Fitting a nanobody to a PqqD family protein

An exposed sheet of strands poses a mixed chemical problem. Its hydrophobic side chains favor burial, while the acidic groups among them need water or a polar partner, so a binder must cover the former without stranding the latter. The site considered here, on a PqqD family protein from an uncultured Desulfovibrio species, sets leucines, isoleucines and tyrosines beside aspartates. All structures and outcomes below are computed predictions, and no binding has been measured.

The target sequence is: MPGYVLNGEKMLCDVIDGIALVIDTQISTYYGLNAWGTAVLECLLRGAATEDVCDRLTAIPDAPANMADRLDAFVERLLAFEILVEGGATAADVTLDPELGRREGFRLMVDCYSDVTASPLPAPAAAVSA

The starting nanobody is: QVQLQESGGGLVQAGGSLRLSCVASGRTISTDVMVWFRQAPGKERKFVAAITPTRTFYAESVKGRFTISRDNAKNTVHLQMNSLKPEDTAVYYCHSIEIRGPRVYWGKGTQVTVSS

Structure prediction before any mutation:
């Protein structure tokens, strides 16, 4: 399974009060994650293999049956936004708080926002994830 | 209503310095991500610098020359620009991003012109 790293040539990422904000330095676009998505992203950025993250998520007793599919879709969205790029995995530990997942309905969300000042763009998109 | 007002732009010779300020009204920006963008004529807006509650970020082209800072008591963000080059000529925009929402705010911009 590949690991992932931040696309550092394009993106800045900071985590503030458990919420990741990602800024595209090449255009006026930014991305906000929910708290559960942030926790999962932080595991990946520490070098945890996606398989190990998946194993930990699916081991949570009340996790949804489709939790593995949710992780796959989440990583696919981060790749499509060019927030992540493939890199080598390390033997990083996977530490996730199941109570945080429950409070967030185990939803892994990343929302894209754009400014409307440089061109007539729509209002910031309200992204809904499964 | 929320407003961001930039000031401190102007004409300066290469090698000179300017200090931009961005004063916010209508909301407290102490927990926002504050960003400076710039736009040269006919070009796309480009990231210059950002300050979050935890750290600062800079475009490679300005590292070591520009410094972003925040004065929460005055609800203000500054951009200190040293060793200015003609390539720094642009309109500089202050930008505010709420951490827990989709709301963003833009200033009207301030012109910086660096002559040889």
């Amino acid at each position: 399974m590949p690991g992932y790293v931040l696309n550092g040539e394009k993106m800045l990422c900071d985590v503030i009060d458990g919420i990741a904000l990602v800024i595209d330095t090449q255009i006026s676009t930014y991305y906000g994650l929910n708290a559960w998505g942030t926790a999962v992203l932080e595991c990946l950025l520490r070098g945890a293999a996606t398989e190990d993250v998946c194993d930990r998520l699916t081991a949570i007793p009340d996790a949804p049956a489709n939790m593995a599919d949710r992780l796959d879709a989440f990583v696919e969205r981060l790749l499509a936004f060019e927030i992540l790029v493939e890199g080598g995995a390390t033997a990083a530990d996977v530490t996730l708080d199941p109570e945080l997942g429950r409070r967030e309905g185990f939803r892994l969300m990343v929302d894209c926002y754009s400014d409307v000042t440089a061109s007539p763009l729509p209002a910031p998109a309200a992204a809904v994830s499964a | 209503q929320v407003q961001l007002q930039e000031s401190g732009g102007g004409l300066v010779q290469a090698g000179g310095s300017l200090r931009l300020s961005c004063v916010a009204s209508g909301r407290t920006i102490s927990t926002d991500v504050m960003v400076w963008f710039r736009q040269a004529p006919g070009k796309e807006r480009k990231f210059v610098a950002a300050i979050t509650p935890t750290r600062t970020f800079y475009a490679e082209s300005v590292k070591g020359r520009f410094t972003i800072s925040r004065d929460n008591a005055k609800n203000t963000v500054h951009l200190q620009m040293n060793s200015l080059k003609p390539e720094d000529t642009a309109v500089y925009y202050c930008h505010s991003i709420e951490i827990r929402g989709p709301r963003v705010y833009w200033g009207k911009g301030t012109q910086v012109t660096v002559s040889s």

Residues are numbered sequentially along each chain, not by an antibody scheme. Every substitution is in the nanobody, and each variant is compared with its parent, the best design so far.

At the start, the nanobody's CDR2 loop gathers around target Asp14, with Thr52 and Thr54 supplying hydrogen bonds. Val33 in CDR1 rests on target Leu21, and CDR3 reaches target Ile16, Tyr30 and Tyr113. From the framework, Phe47 meets target Leu12 and Thr25, and Trp106 meets target Asp115.

The first variant combines R55Y and F57Y in CDR2 with I97L in CDR3, and it underperforms in silico. In the parent, Arg55 hydrogen-bonds to the backbone of target Cys13, Phe57 lies against target Leu12 and Asp14, and Ile97 touches target Tyr30. The variant has no reliable placement, so its new contacts are unknown and no single substitution can be blamed.

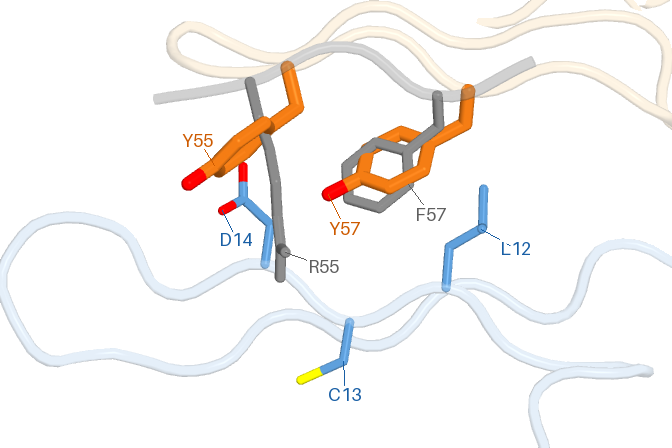
F57Y and R55Y beside target Leu12, Cys13 and Asp14, with old side chains in gray, new ones in orange and target residues in blue. Dashes in these pictures mark polar contacts in a single prediction; the discussion ignores those that don't recur across predictions.

T54S, in CDR2, leaves the modelled interaction about level. The pose shifts, but serine keeps the hydrogen bond to target Asp14, suggesting that threonine's methyl group adds little here. The starting design remains the parent.

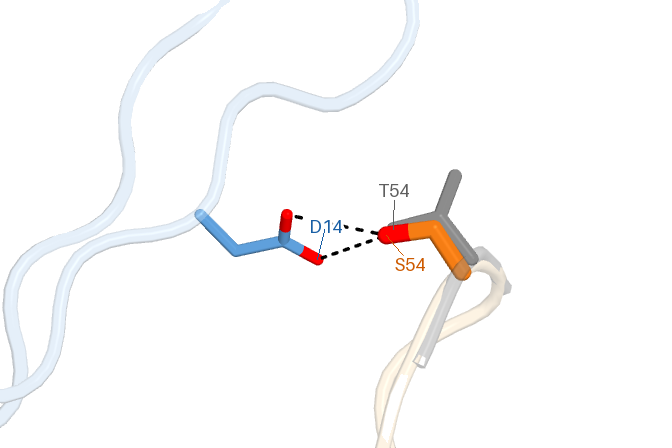
T54S next to target Asp14.

With I99V and Y105H, both in CDR3, the variant outperforms its parent in silico. The shorter Val99 still touches target Ile16, and binder position 105 has no lasting contact before or after. The pose moves, but these contacts do not explain the gain. Both substitutions are carried forward.

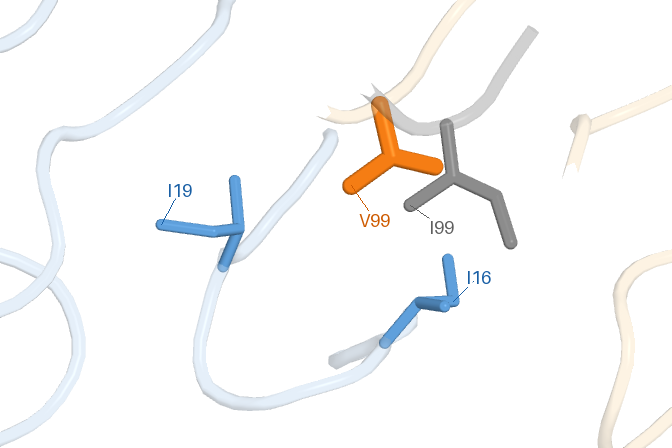
I99V with target Ile16 and Ile19.

Pairing T52H in CDR2 with H95K in CDR3 makes the modelled interaction much weaker. The parent's Thr52 hydrogen-bonds to target Asp14, while its His95 only grazes target Tyr30 and Asp115. No dependable pose emerges for the variant. A bulky ring may fit poorly in place of threonine, or lysine may bring a charge that is hard to accommodate.

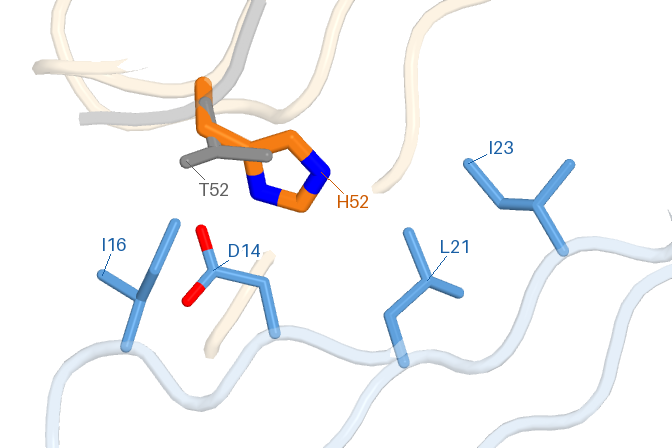
T52H among target Asp14, Ile16, Leu21 and Ile23.

The variant carrying P53G and R55G in CDR2 and V104S in CDR3 is inferior by the score. The original side chains lie against target Ile16, Asp14 and Tyr30, respectively, and their replacements cannot be placed with confidence. All three substitutions remove packing surface, and the glycines may also loosen the loop.

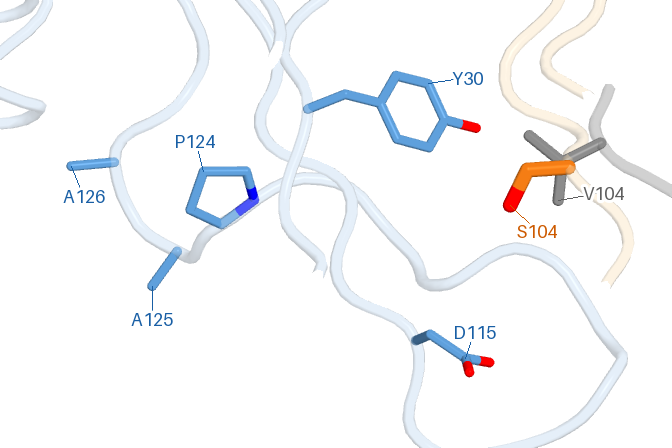
V104S with nearby target residues, including Tyr30 and Asp115.

P53E with R55F, both in CDR2, underperforms heavily in silico. A carboxylate replaces the proline that touches target Ile16, and the arginine beside target Asp14 is lost. A more negative loop could be repelled by that aspartate, although there is no trustworthy pose to confirm this.

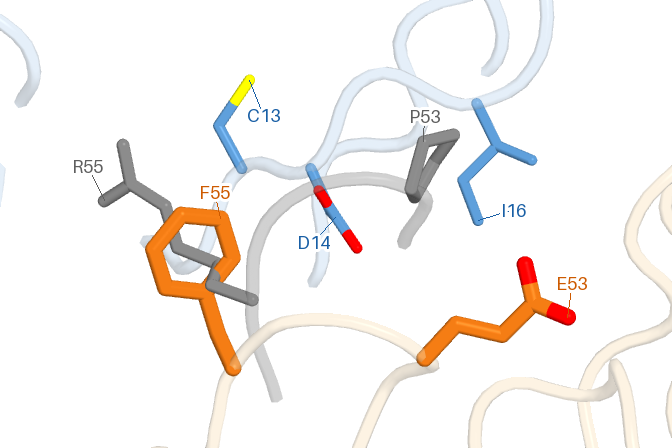
R55F and P53E near target Cys13, Asp14 and Ile16.

When T52N and F57M enter CDR2 together, the modelled interaction gets weaker. In the parent, Thr52 hydrogen-bonds to target Asp14 and Phe57 covers target Leu12, but the variant's placement is uncertain. Asparagine offers different hydrogen-bond geometry and methionine lacks a flat ring, either of which could matter.

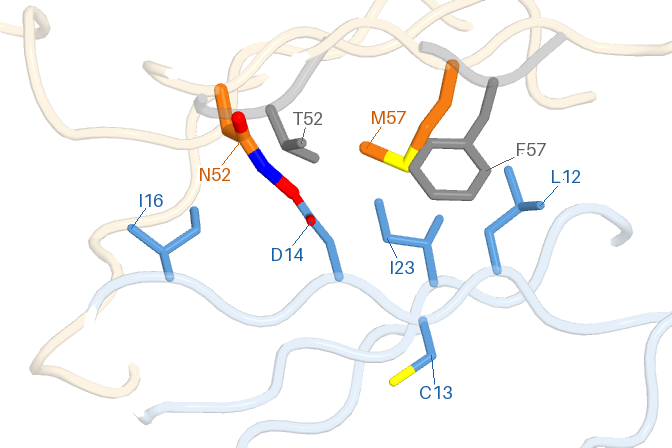
F57M and T52N facing target Leu12, Asp14 and their neighbors.

T52Q in CDR2 plus V104Y in CDR3 is far inferior by the score. Both enlarge compact side chains, which in the parent meet target Asp14 and Tyr30, respectively. Crowding is a plausible cause, but the prediction settles on no clear arrangement.

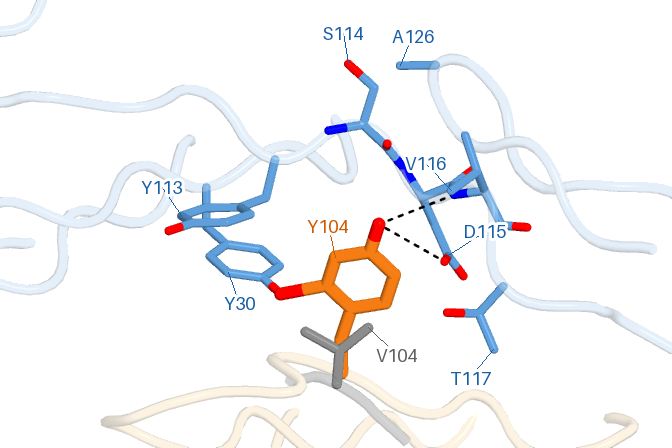
V104Y amid target residues including Tyr30, Tyr113 and Asp115.

The next variant takes M34I in CDR1, A50Y in CDR2 and I97F in CDR3, and the modelled interaction gets much stronger. Where binder Ala50 has no persistent contact, Tyr50 hydrogen-bonds to target Asp14 and lies against both it and target Ile23. Tyrosine suits such a boundary, offering a ring to the hydrocarbon and a hydroxyl to the acid. Binder Phe97 meets target Leu21 and Gly32, whereas the parent's Ile97 meets target Leu21, Ile23 and Tyr30. Binder position 34 makes no regular contact in either form.

The pose also shifts. Binder Val33, Val35 and Phe37 gain contacts with target Ile16, Tyr30 and Ile23, respectively, while binder Thr52 releases target Asp14 and binder Pro53 leaves target Ile16. The credit belongs to the three substitutions as a set, and all pass into the new parent.

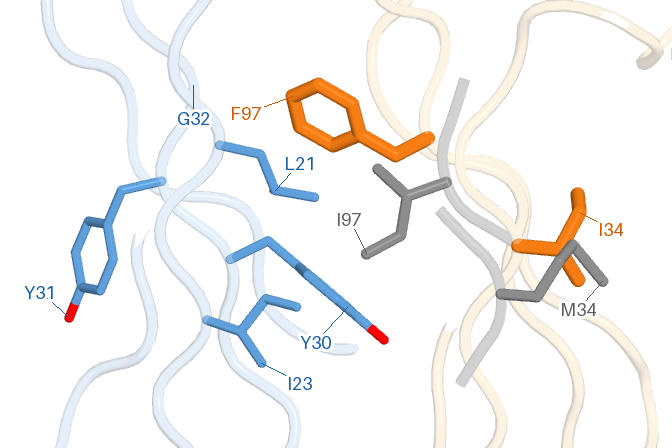
I97F and M34I, with target residues including Leu21, Ile23, Tyr30 and Gly32.

H95W, alone in CDR3, underperforms by a wide margin in silico. Binder His95 now both touches and hydrogen-bonds to target Tyr30, and tryptophan keeps only the packing. In the shifted pose, binder Val35 loses target Tyr30 and binder Phe37 loses target Ile23 and Ile27. A new salt bridge from binder Arg100 to target Asp17 does not compensate. The larger ring probably disturbs the close fit around it.

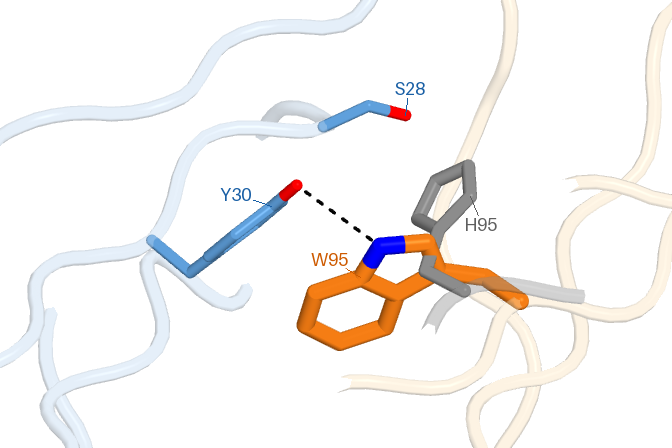
H95W beside target Ser28 and Tyr30.

With R103K and V104W in CDR3, the modelled interaction becomes far weaker. The parent's Arg103 merely brushes target Tyr113, whereas its Val104 nestles against target Tyr30 and Tyr113. An oversized tryptophan is the likelier culprit, but the substitutions are not separated and the variant has no reliable pose.

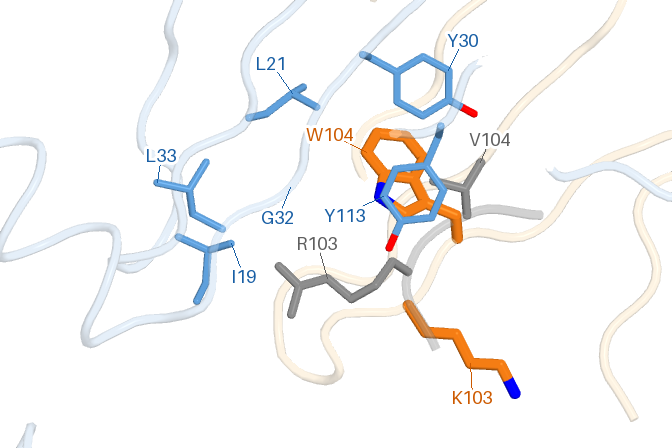
V104W and R103K near target residues including Leu21, Tyr30 and Tyr113.

V35A in CDR1 with R55K in CDR2 is markedly inferior by the score. Alanine scarcely reaches target Tyr30, and lysine fails to keep the salt bridge that binder Arg55 now makes with target Asp14. As the pose moves, binder Phe97 gains target Tyr113, but framework Phe37 loses target Ile23 and Ile27, and framework Arg45 loses its salt bridge to target Asp115. Keeping a charge does not guarantee keeping its interaction.

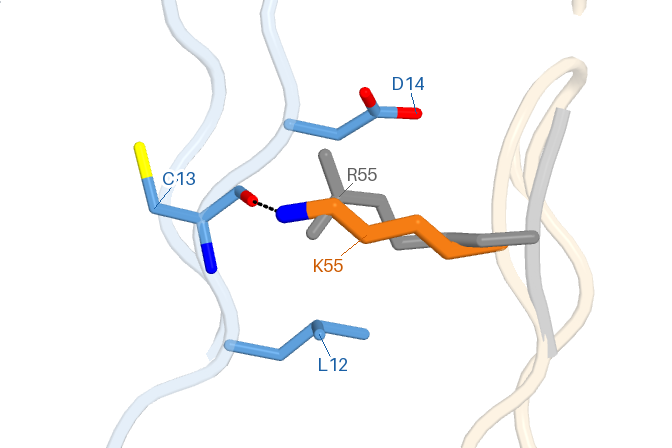
R55K near target Leu12, Cys13 and Asp14, with the old binder laid onto the new pose.

Combining Y50F in CDR2 with V99H in CDR3 greatly weakens the modelled interaction. Phenylalanine lacks the hydroxyl that tyrosine offers target Asp14, and histidine puts a polar ring where valine meets target Ile16 and Ile19. Either mismatch could be responsible, and the new contacts cannot be assigned.

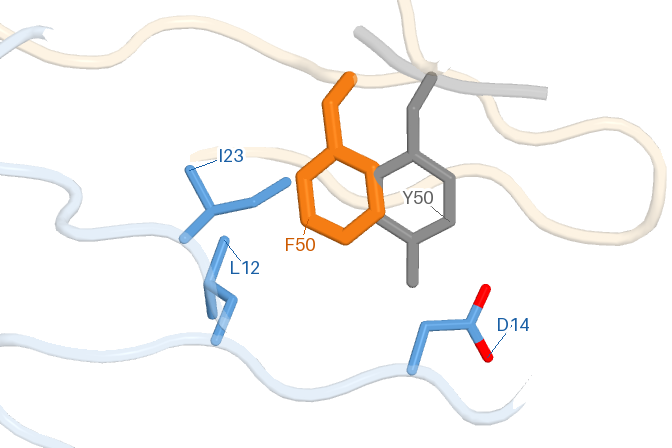
Y50F with target Leu12, Asp14 and Ile23.

R55Y in CDR2 and F97V in CDR3 together underperform severely in silico. The variant, which has no convincing placement, gives up the charge that pairs with target Asp14 and the ring that covers target Leu21 and Gly32. Both losses may contribute.

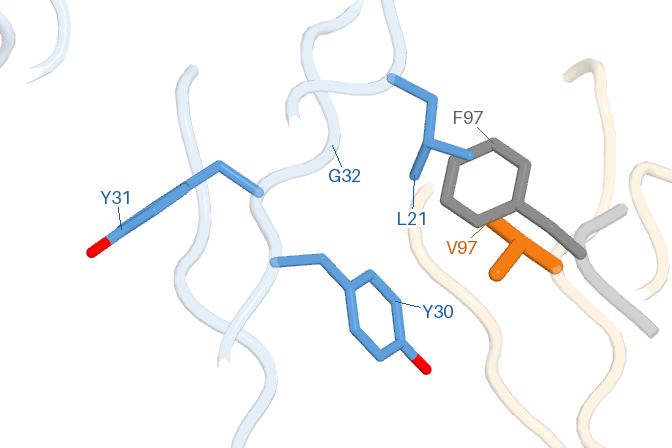
F97V opposite target Leu21, Tyr30, Tyr31 and Gly32.

V33I, in CDR1, is far inferior by the score. The parent's valine sits against target Ile16 and Leu21, and with just one more carbon the nanobody no longer finds a dependable pose. Because this substitution stands alone, it suggests that there is very little spare room here.

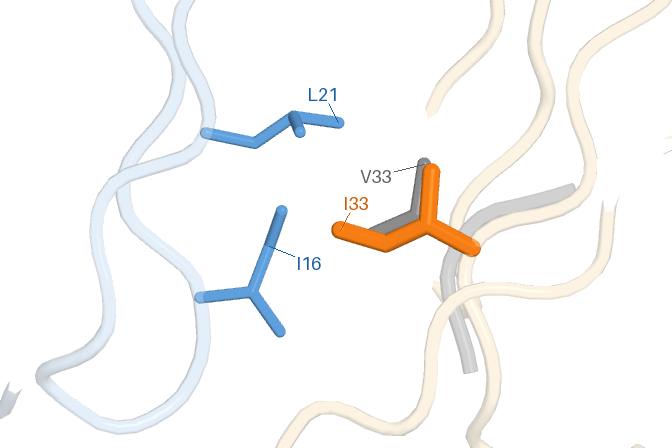
V33I against target Ile16 and Leu21.

G101A, in CDR3, is superior by the score and joins the parent. Neither glycine nor alanine makes sustained contact with the target, so direct contacts do not explain the result. Alanine may restrict the loop to more useful conformations.

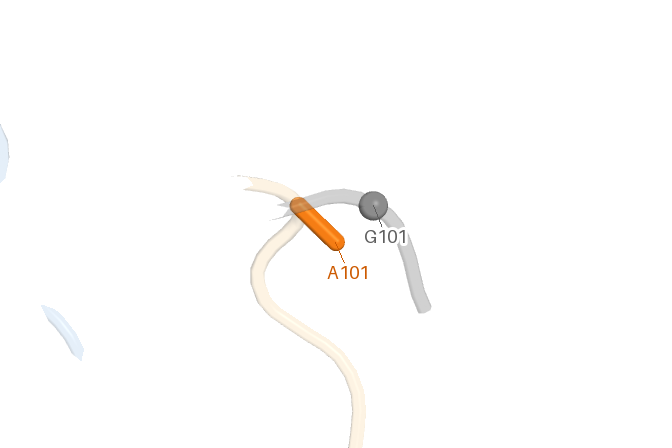
G101A with the old binder laid onto the new pose and no target residue close enough to draw.

Under F57L in CDR2 and F97M in CDR3, the modelled interaction gets much weaker. Leucine still touches target Leu12, and methionine keeps target Leu21 while adding target Tyr30 and Tyr113. Elsewhere, however, binder Val33 loses target Ile16 and binder Phe37 loses target Ile23 and Ile27. One or both aromatic rings may support packing beyond their own contacts.

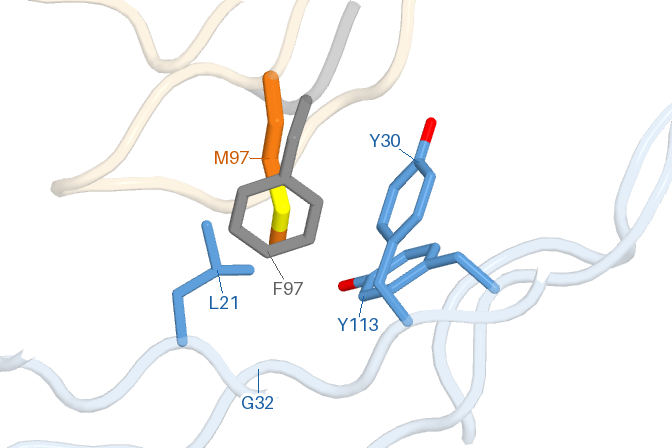
F97M among target Leu21, Tyr30, Gly32 and Tyr113.

Y50A in CDR2, with F97I and V104I in CDR3, underperforms sharply in silico. Binder Ala50 loses the hydrogen bond to target Asp14 and hardly reaches target Ile23. Binder Ile97 touches target Leu21 and Tyr30, and binder Ile104 keeps valine's partners. The pose shifts, restoring the earlier contacts of binder Thr52 and Pro53, while binder Val33, Phe37 and Arg45 lose target Ile16, Ile23 and Ser28, respectively. This reversal supports a joint role for the nanobody's Tyr50 and Phe97, although V104I may also contribute.

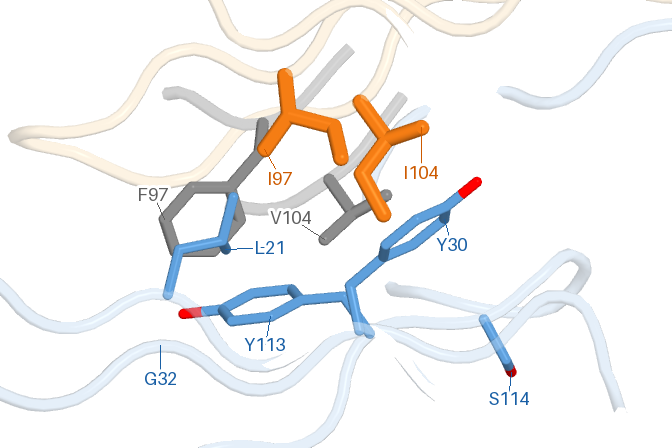
V104I and F97I with target residues including Leu21, Tyr30 and Tyr113.

The best design overall is the variant that adds G101A, which also carries M34I, A50Y, I97F, I99V and Y105H. It far outperforms the start in silico, and its interface is predicted with confidence.

Its sequence is: QVQLQESGGGLVQAGGSLRLSCVASGRTISTDVIVWFRQAPGKERKFVAYITPTRTFYAESVKGRFTISRDNAKNTVHLQMNSLKPEDTAVYYCHSFEVRAPRVHWGKGTQVTVSS

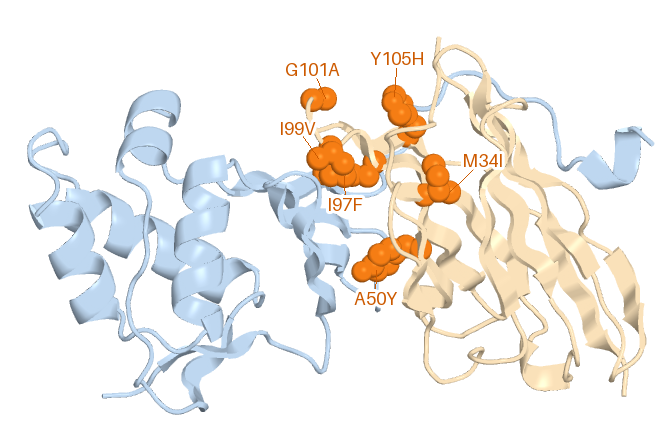
The whole final complex, with the target in pale blue, the binder in pale orange and side chains that differ from the start as orange spheres.

The predictions favor a binder that covers this target's hydrophobic strands closely and gives its polar groups well-placed partners. For target Asp14, that means binder Tyr50 and Arg55. For target Tyr30, it means a hydrogen-bonding His95 on the binder, accompanied by Val35 and Val104. Compact valines at binder positions 33 and 99 suit the patch formed by target Ile16, Ile19 and Leu21, while phenylalanines at 57 and 97 cover target Leu12 and Leu21. The nanobody's framework contributes aromatic packing through Phe37, Phe47 and Trp106, and its Arg45 and Arg100 pair with target Asp115 and Asp17. Alanine is preferred to glycine at binder position 101.

The clearest things to avoid, each shown by a lone substitution, are isoleucine at binder position 33 and tryptophan at 95, both of which add bulk. More tentatively, since the evidence comes from combined substitutions, the predictions disfavor replacing the binder's Thr52 or Arg55, resizing its Val104, removing the hydroxyl of its Tyr50, or trading its rings at 57 and 97 for aliphatic side chains.